# Antibody mutants against a Campylobacter helix-turn-helix protein

The target is a helix-turn-helix domain-containing protein from Campylobacter.

Target sequence: MITKSQAKHSLELVASLLVKNGKVSFLEIFGEYGVRGLAQRIKELREIGFNIATFSVRGNCIYELIKAPKEHEKLIAQYRINLAKKRKIRKEFLSA

Starting antibody Fv, each chain numbered sequentially: VH: EVTLKESGPALVKPTQTLTLTCTFSGFSLATDKVDAGWIRQPPGKALEWLANILSNDDKFYNPSLKNRLTISKDTSKNQVVLTMTNMDPVDTATYYCARVPKRNFDVWGQGTMVTVSS VL: DIQMTQSPSSLSASVGDRVTITCLASEDISNNLAWYQQKPGKAPKLLIYAADTLQSGVPSRFSGSGSGTDYTLTISSLQPEDFATYYCQQVQTMPLTFGGGTKVEIK

Folding the sequences together gives this model.
């Protein structure tokens, strides 16, 4: 299991858990790793090309990996770079 | 080669409980971390999902059947069991079990026809 | 629940024809869709999962496409063994739901 210190970003952590275990749940990720915003991370992974199914059991949302895109680690890294660029541009705009 | 076979009664009276058994061959429910599910098909009609049981024993049921379903595993017999209470003539269908790698059904049994009639 | 509407309900075609079957979901299913083939008296057979990925052993004349709510199964050159009923199924969320089916008949 990948620890929080081994994953440099929550998006990478969620992706690694999905690839390794096939599933990740809200209760697991929040309880074991303190990650909030699992739904947003899943949305981002879907934008990258992950096929992820969703279902709920009272109080626990479970996400299941159907298929990961080819070279998914590279795609995640590129997504993070692009997101950092967008945040820098937005911050500069708001400061002007 | 992986095969699944359904067994159970061909005729059930209204209000009775149906018990269907799916026997797996060519892999082990105890060691192979496989999910299983049940689907039915009324004569001439579309497929309807009933229930899945995951390798970790989590269970998911079609809510339209309102707690009439119970799914379980007997790993010592390499079997998955479906119980459906309070049977009605509208429940007349062919019942299939299937292997479920990732929510889709990649290997199916041949099906067993269950008729619900007085 | 996610409802799956399949069209047409039936079609007639000749060997060699290109056949297109569509499946509409009542909400976004993020390409989490499977296609099945069923011949009379037989269990369904998985053809395609994740909207566009062929199951092992399925001929390349079958293909899947689509996104969001709109999905398509295409048979590029219909063969005699392809006369069957086809079902779509969403696997995005529980309950898992199937389309009503499309019967492909010989013309």
């Amino acid at each position: 299991m990948i620890t929080k210190s081994q994953a440099k970003h929550s998006l990478e952590l969620v992706a690694s858990l999905l690839v390794k275990n096939g599933k990740v749940s809200f209760l697991e990720i929040f309880g074991e790793y303190g990650v909030r915003g699992l739904a947003q991370r899943i949305k981002e992974l879907r934008e990258i090309g992950f096929n992820i199914a969703t279902f709920s059991v009272r109080g626990n949302c479970i996400y299941e990996l159907i298929k990961a895109p080819k070279e998914h680690e590279k795609l995640i890294a590129q997504y993070r770079i692009n997101l950092a660029k967008k945040r820098k541009i937005r911050k500069e705009f708001l400061s002007a | 080669e992986v095969t699944l076979k359904e067994s159970g009664p061909a005729l059930v009276k209204p209000t009775q409980t149906l018990t269907l058994t799916c026997t797996f061959s060519g892999f082990s429910l105890a060691t192979d971390k496989v999910d299983a599910g049940w689907i039915r098909q009324p004569p001439g009609k579309a497929l309807e999902w009933l229930a899945n049981i995951l390798s970790n024993d989590d269970k998911f049921y079609n809510p339209s059947l309102k707690n009439r379903l119970t799914i379980s595993k007997d790993t010592s017999k390499n079997q998955v069991v479906l119980t459906m209470t309070n049977m009605d003539p509208v429940d007349t269908a062919t019942y299939y079990c299937a292997r479920v790698p990732k929510r889709n059904f990649d290997v199916w049994g041949q099906g067993t026809m269950v008729t619900v009639s007085s | 629940d996610i409802q799956m509407t399949q069209s047409p309900s039936s079609l007639s075609a000749s060997v060699g024809d290109r056949v297109t079957i569509t499946c509409l979901a009542s909400e976004d299913i993020s390409n989490n869709l499977a296609w099945y083939q069923q011949k009379p008296g037989k269990a369904p057979k998985l053809l395609i999962y994740a909207a566009d990925t062929l199951q092992s052993g399925v001929p390349s004349r079958f293909s899947g496409s689509g996104s969001g709510t709109d999905y398509t199964l295409t048979i590029s050159s219909l063969q005699p063994e392809d006369f069957a009923t086809y079902y779509c199924q969403q696997v995005q969320t529980m309950p898992l739901t199937f389309g009503g089916g499309t019967k492909v008949e010989i013309k």

All structures and effects described here are computational predictions, assessed at the interface rather than measured.

## Heavy Lys102 to Arg, light Asp52 to Ser and light Thr53 to Leu

This mutant comes out far behind the starting design in the prediction. Originally, heavy Lys102 rests against target Ile66, while light Thr53 hydrogen-bonds to target Lys67 and light Asp52 grazes it. Leucine cannot make that bond, but the mutant has no reliable modelled placement, so the cause remains uncertain.

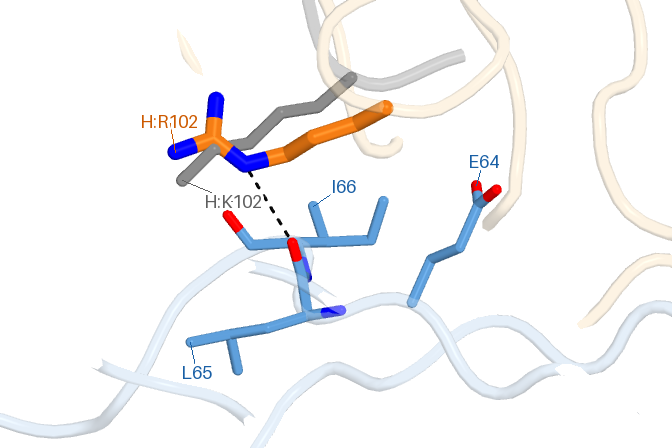
Heavy Lys102 to Arg, with the old side chain gray, the new one orange and target Glu64, Leu65 and Ile66 blue. Throughout, dashed lines are the polar contacts of just the one model drawn; the text follows the consensus of the predictions, so the two can differ.

## Light Thr93 to Ser

The predicted effect is neutral, and the starting design remains the running best. Threonine hydrogen-bonds to the backbone of target Thr54, whereas serine only brushes that residue, suggesting that this bond contributes little.

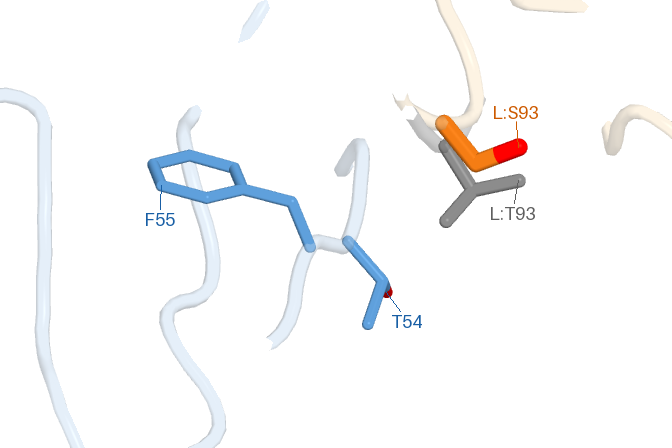
Light Thr93 to Ser beside target Thr54 and Phe55.

## Light Ser30 to Tyr

Here the predicted effect is strongly positive, and the mutant becomes the running best. Serine's backbone hydrogen bond to target Asn51 gives way to tyrosine packing against Arg46, on a target helix. Light Asn32 also gains contact with target Ala53. An aromatic ring offers arginine a broad surface that serine lacks, which plausibly explains the gain.

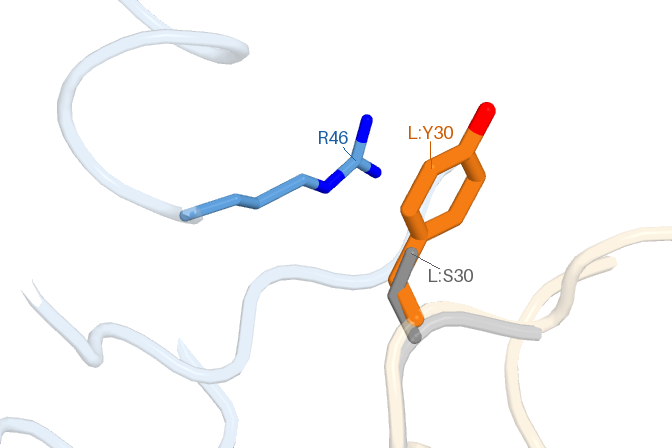
Light Ser30 to Tyr beside target Arg46.

## Heavy Phe60 to Leu

This mutant comes out level with the running best and is not kept. Phenylalanine lies against target Phe55, while leucine only skims target Val57. The contact between the rings appears dispensable.

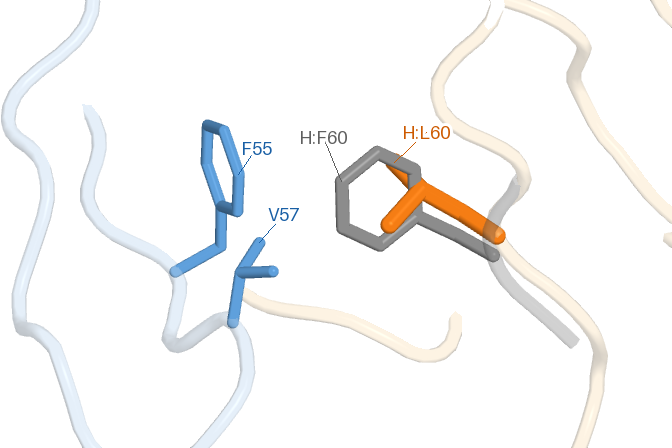
Heavy Phe60 to Leu near target Phe55 and Val57.

## Light Gln92 to Leu

The prediction puts this mutant far behind the running best. Both residues make the same backbone-to-backbone hydrogen bond with target Thr54, so the contacts do not explain the loss. Glutamine stays.

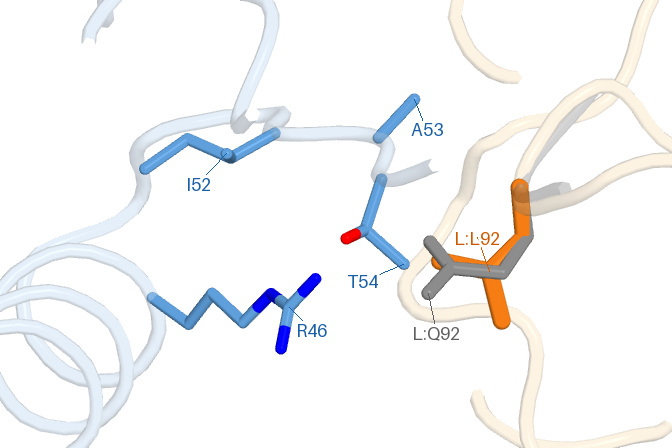
Light Gln92 to Leu with target Arg46, Ile52, Ala53 and Thr54.

## Heavy Asp57 to Gly, Arg103 to Leu and Asn104 to Ser

Together these mutations come out ahead in the prediction and are carried forward. Heavy Arg103 forms a salt bridge with target Glu64, hydrogen-bonds to the target Thr54 backbone and lies against target Ala53, Thr54, Phe55 and Ile66. Leucine simply rests against Glu64.

Light Asn32 meanwhile trades target Ala53 for Ile66 and a hydrogen bond to Asn51, and light Met94 gains contact with target Phe55. Heavy position 57 has no stable contact either way, and heavy 104 loses a faint one with target Ile66. A shorter residue at 103 may let the light chain settle better, although this mutant isolates no single mutation.

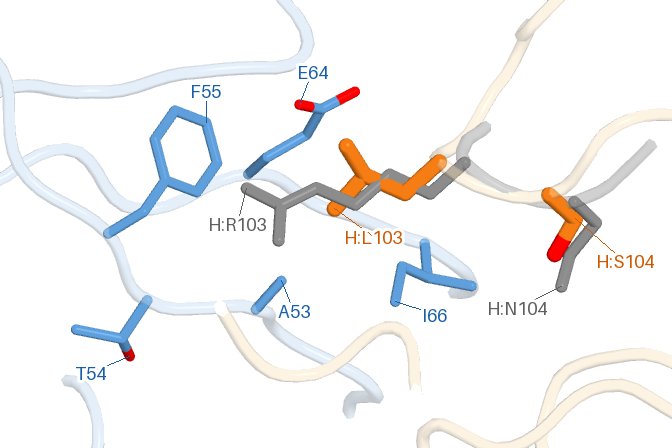
Heavy Arg103 to Leu and Asn104 to Ser near target Phe55, Glu64 and Ile66.

## Heavy Phe60 to Leu and Ser104 to Asn

The predicted effect is positive, making this the new running best. Heavy Leu60 keeps contact with target Phe55 but releases Val57, which heavy Asp58 now meets. The restored heavy Asn104 grazes target Ile66. Since Leu60 alone is neutral in the earlier background, the gain could reflect Asn104, the combination or the changed surroundings.

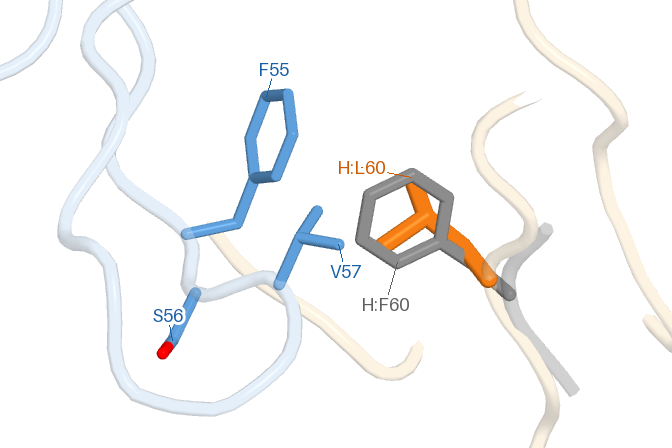
Heavy Phe60 to Leu alongside target Phe55, Ser56 and Val57.

## Heavy Leu60 to Phe and light Tyr30 to Trp

This pair falls behind the running best in the prediction. Light Trp30 keeps target Arg46, adding contact with Glu47 and a backbone hydrogen bond to Asn51. Heavy Phe60 reaches target Val57 as well as Phe55, but heavy Asp58 loses its salt bridge to target Arg58. That loss may outweigh the added packing, and either mutation could be responsible.

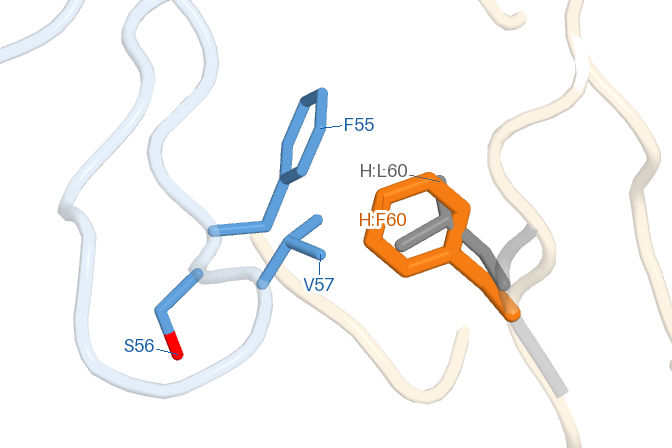
Heavy Leu60 to Phe alongside target Phe55, Ser56 and Val57.

## Heavy Asp35 to Lys, heavy Lys102 to Gln and light Asn32 to Phe

The predicted effect is strongly negative. In the running best, heavy Asp35 forms a salt bridge with target Lys23, though it also sits near the like-charged Glu64. Light Asn32 hydrogen-bonds to target Asn51 and the Ile52 backbone, and shares target Ile66 with heavy Lys102. Reversing a charge or replacing an amide with a bulky ring could disrupt this network, but the mutant cannot be placed with confidence.

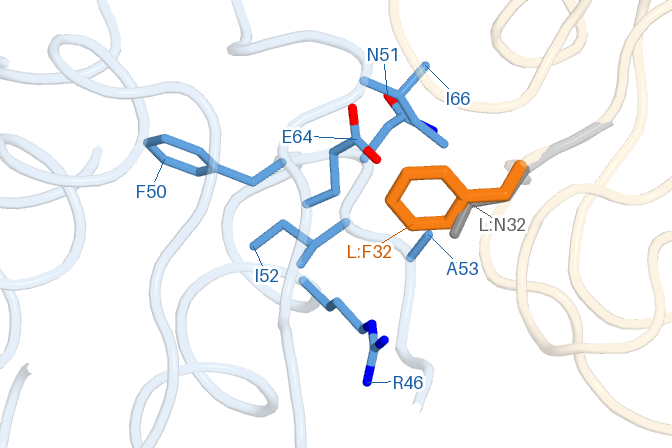
Light Asn32 to Phe, overlaid on the earlier design's pose, near target Asn51, Ile52 and Ile66.

## Light Tyr30 to Arg and Ala50 to Ile

This mutant finishes far behind the running best in the prediction. Arginine would put a positive charge where tyrosine meets target Arg46, and isoleucine could crowd the spot where alanine fits against target Asn51 and Lys67. Without a dependable model of the complex, both explanations are tentative.

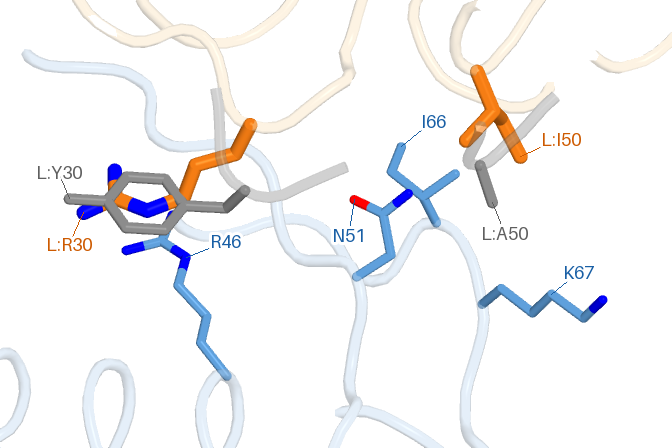
Light Ala50 to Ile and Tyr30 to Arg with target Arg46, Asn51 and Lys67.

## Light Tyr30 to Phe

The prediction is essentially unchanged, so tyrosine stays. Phenylalanine also lies against target Arg46, suggesting that the ring supplies the benefit and the hydroxyl adds little.

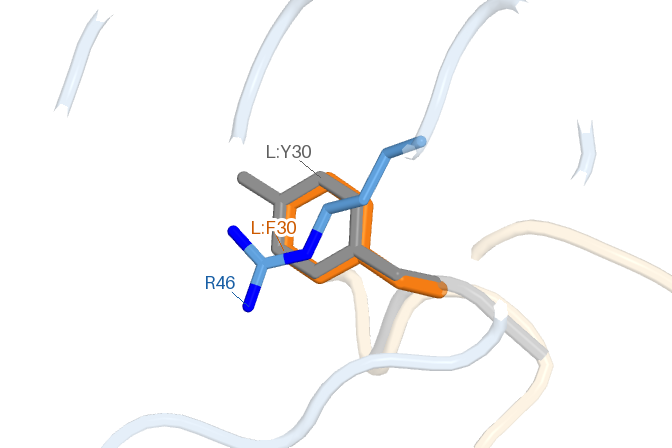
Light Tyr30 to Phe beside target Arg46.

## Heavy Ala36 to Val, Leu60 to Phe and Leu103 to Arg

These mutations have a negative predicted effect and are dropped. Heavy position 36 makes no lasting contact, and either residue at heavy 60 meets target Phe55. Heavy Arg103 recovers its salt bridge with target Glu64, and new hydrogen bonds join heavy Lys102 to the target Leu65 backbone and light Gln92 to target Thr54. However, heavy Asp35 parts from target Lys23 and Glu64, and heavy Asp58 from target Val57. These mixed changes identify no single cause.

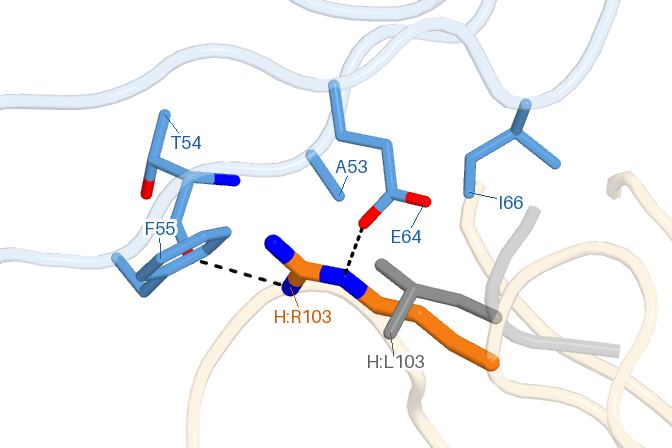
Heavy Leu103 to Arg among target Ala53, Thr54, Phe55, Glu64 and Ile66.

## Heavy Leu103 to Arg

Alone, this mutation comes out behind the running best in the prediction. Arginine regains its broad packing, its salt bridge to target Glu64 and its bond to the Thr54 backbone. Yet light Asn32 loses target Asn51 and Ile66, and light Thr93 loses its bond to target Thr54. This isolates a preference for leucine, possibly because arginine makes its contacts at the light chain's expense.

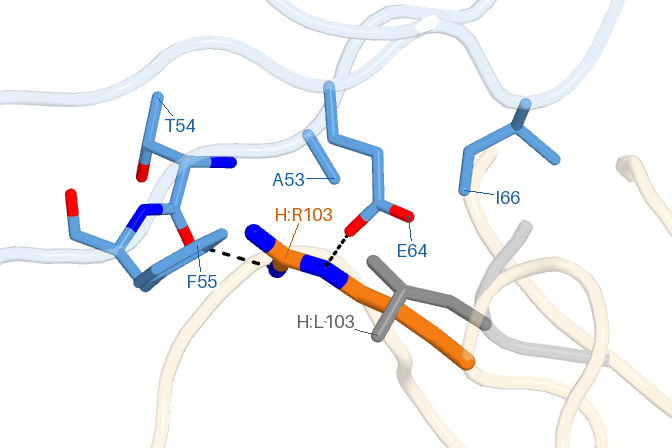
Heavy Leu103 to Arg near target Thr54, Glu64 and Ile66.

## Heavy Asn56 to Asp and Leu103 to Arg

Relative to the running best, the predicted effect is negative. Heavy position 56, previously without a stable partner, forms a salt bridge with target Lys23, while heavy Asp35 loses its own. Heavy Arg103 again pairs with target Glu64, but heavy Asp58 loses target Val57 and light Asn31 its backbone bond to target Asn51. The new bridge to Lys23 seems only to replace the old one, leaving arginine's cost uncompensated.

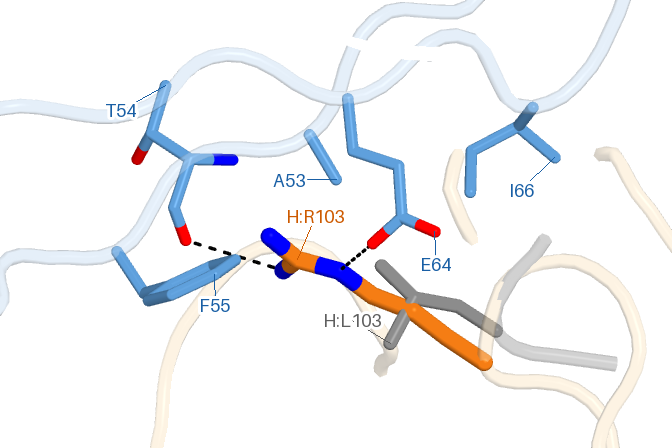
Heavy Leu103 to Arg beside target Ala53, Phe55 and Glu64.

## Light Tyr49 to Leu

This framework mutation comes out about even in the prediction and is not adopted. Tyrosine's glancing contacts with target Ile66 and Lys67 disappear, as does the bridge from heavy Asp35 to target Lys23, suggesting that none is essential.

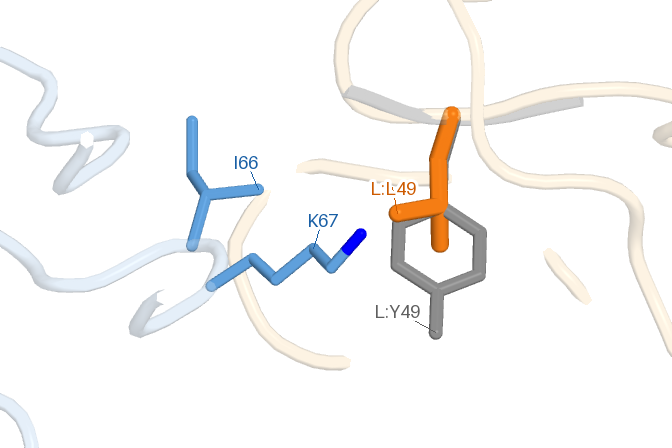
Light Tyr49 to Leu near target Ile66 and Lys67.

## The best design and what the target asks of a binder

The best design combines light Ser30 to Tyr with heavy Asp57 to Gly, Phe60 to Leu and Arg103 to Leu. It comes out far ahead of the start in the prediction, with a confidently modelled interface.

Final sequence: VH: EVTLKESGPALVKPTQTLTLTCTFSGFSLATDKVDAGWIRQPPGKALEWLANILSNGDKLYNPSLKNRLTISKDTSKNQVVLTMTNMDPVDTATYYCARVPKLNFDVWGQGTMVTVSS VL: DIQMTQSPSSLSASVGDRVTITCLASEDIYNNLAWYQQKPGKAPKLLIYAADTLQSGVPSRFSGSGSGTDYTLTISSLQPEDFATYYCQQVQTMPLTFGGGTKVEIK

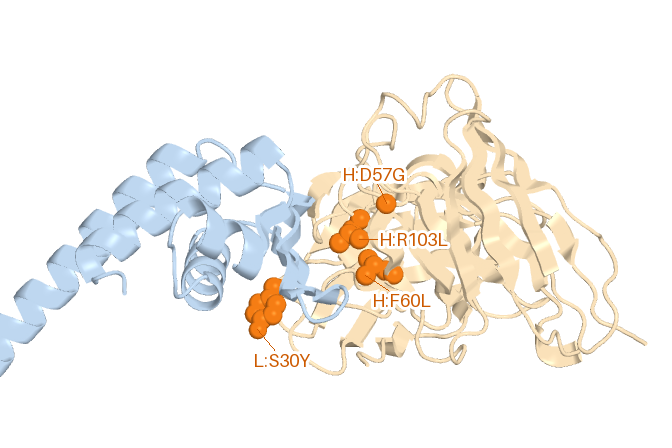
The final complex, with the target pale blue, the binder pale orange and side chains differing from the start as orange spheres.

The predictions favor tyrosine or phenylalanine at light 30 against target Arg46, leucine over arginine at heavy 103 beside target Glu64, and glutamine over leucine at light 92, whose backbone pairs with target Thr54.

Support is less direct for the other contacts along the target's strands. The favored design places polar light Asn32 at target Asn51 and Ile52, small light Ala50 and hydroxyl-bearing Thr53 at target Lys67, and hydrophobic heavy Leu60 and light Met94 at target Phe55. The long heavy Lys102 covers target Ile66, and acidic heavy Asp58 pairs with target Arg58.

Positive charge at light 30 or heavy 35, and larger hydrophobic residues at light 32, 50 or 53, warrant caution, although each fares badly in a combination and is untested alone. The predictions also discourage adding contacts at one position when neighbouring loops lose theirs.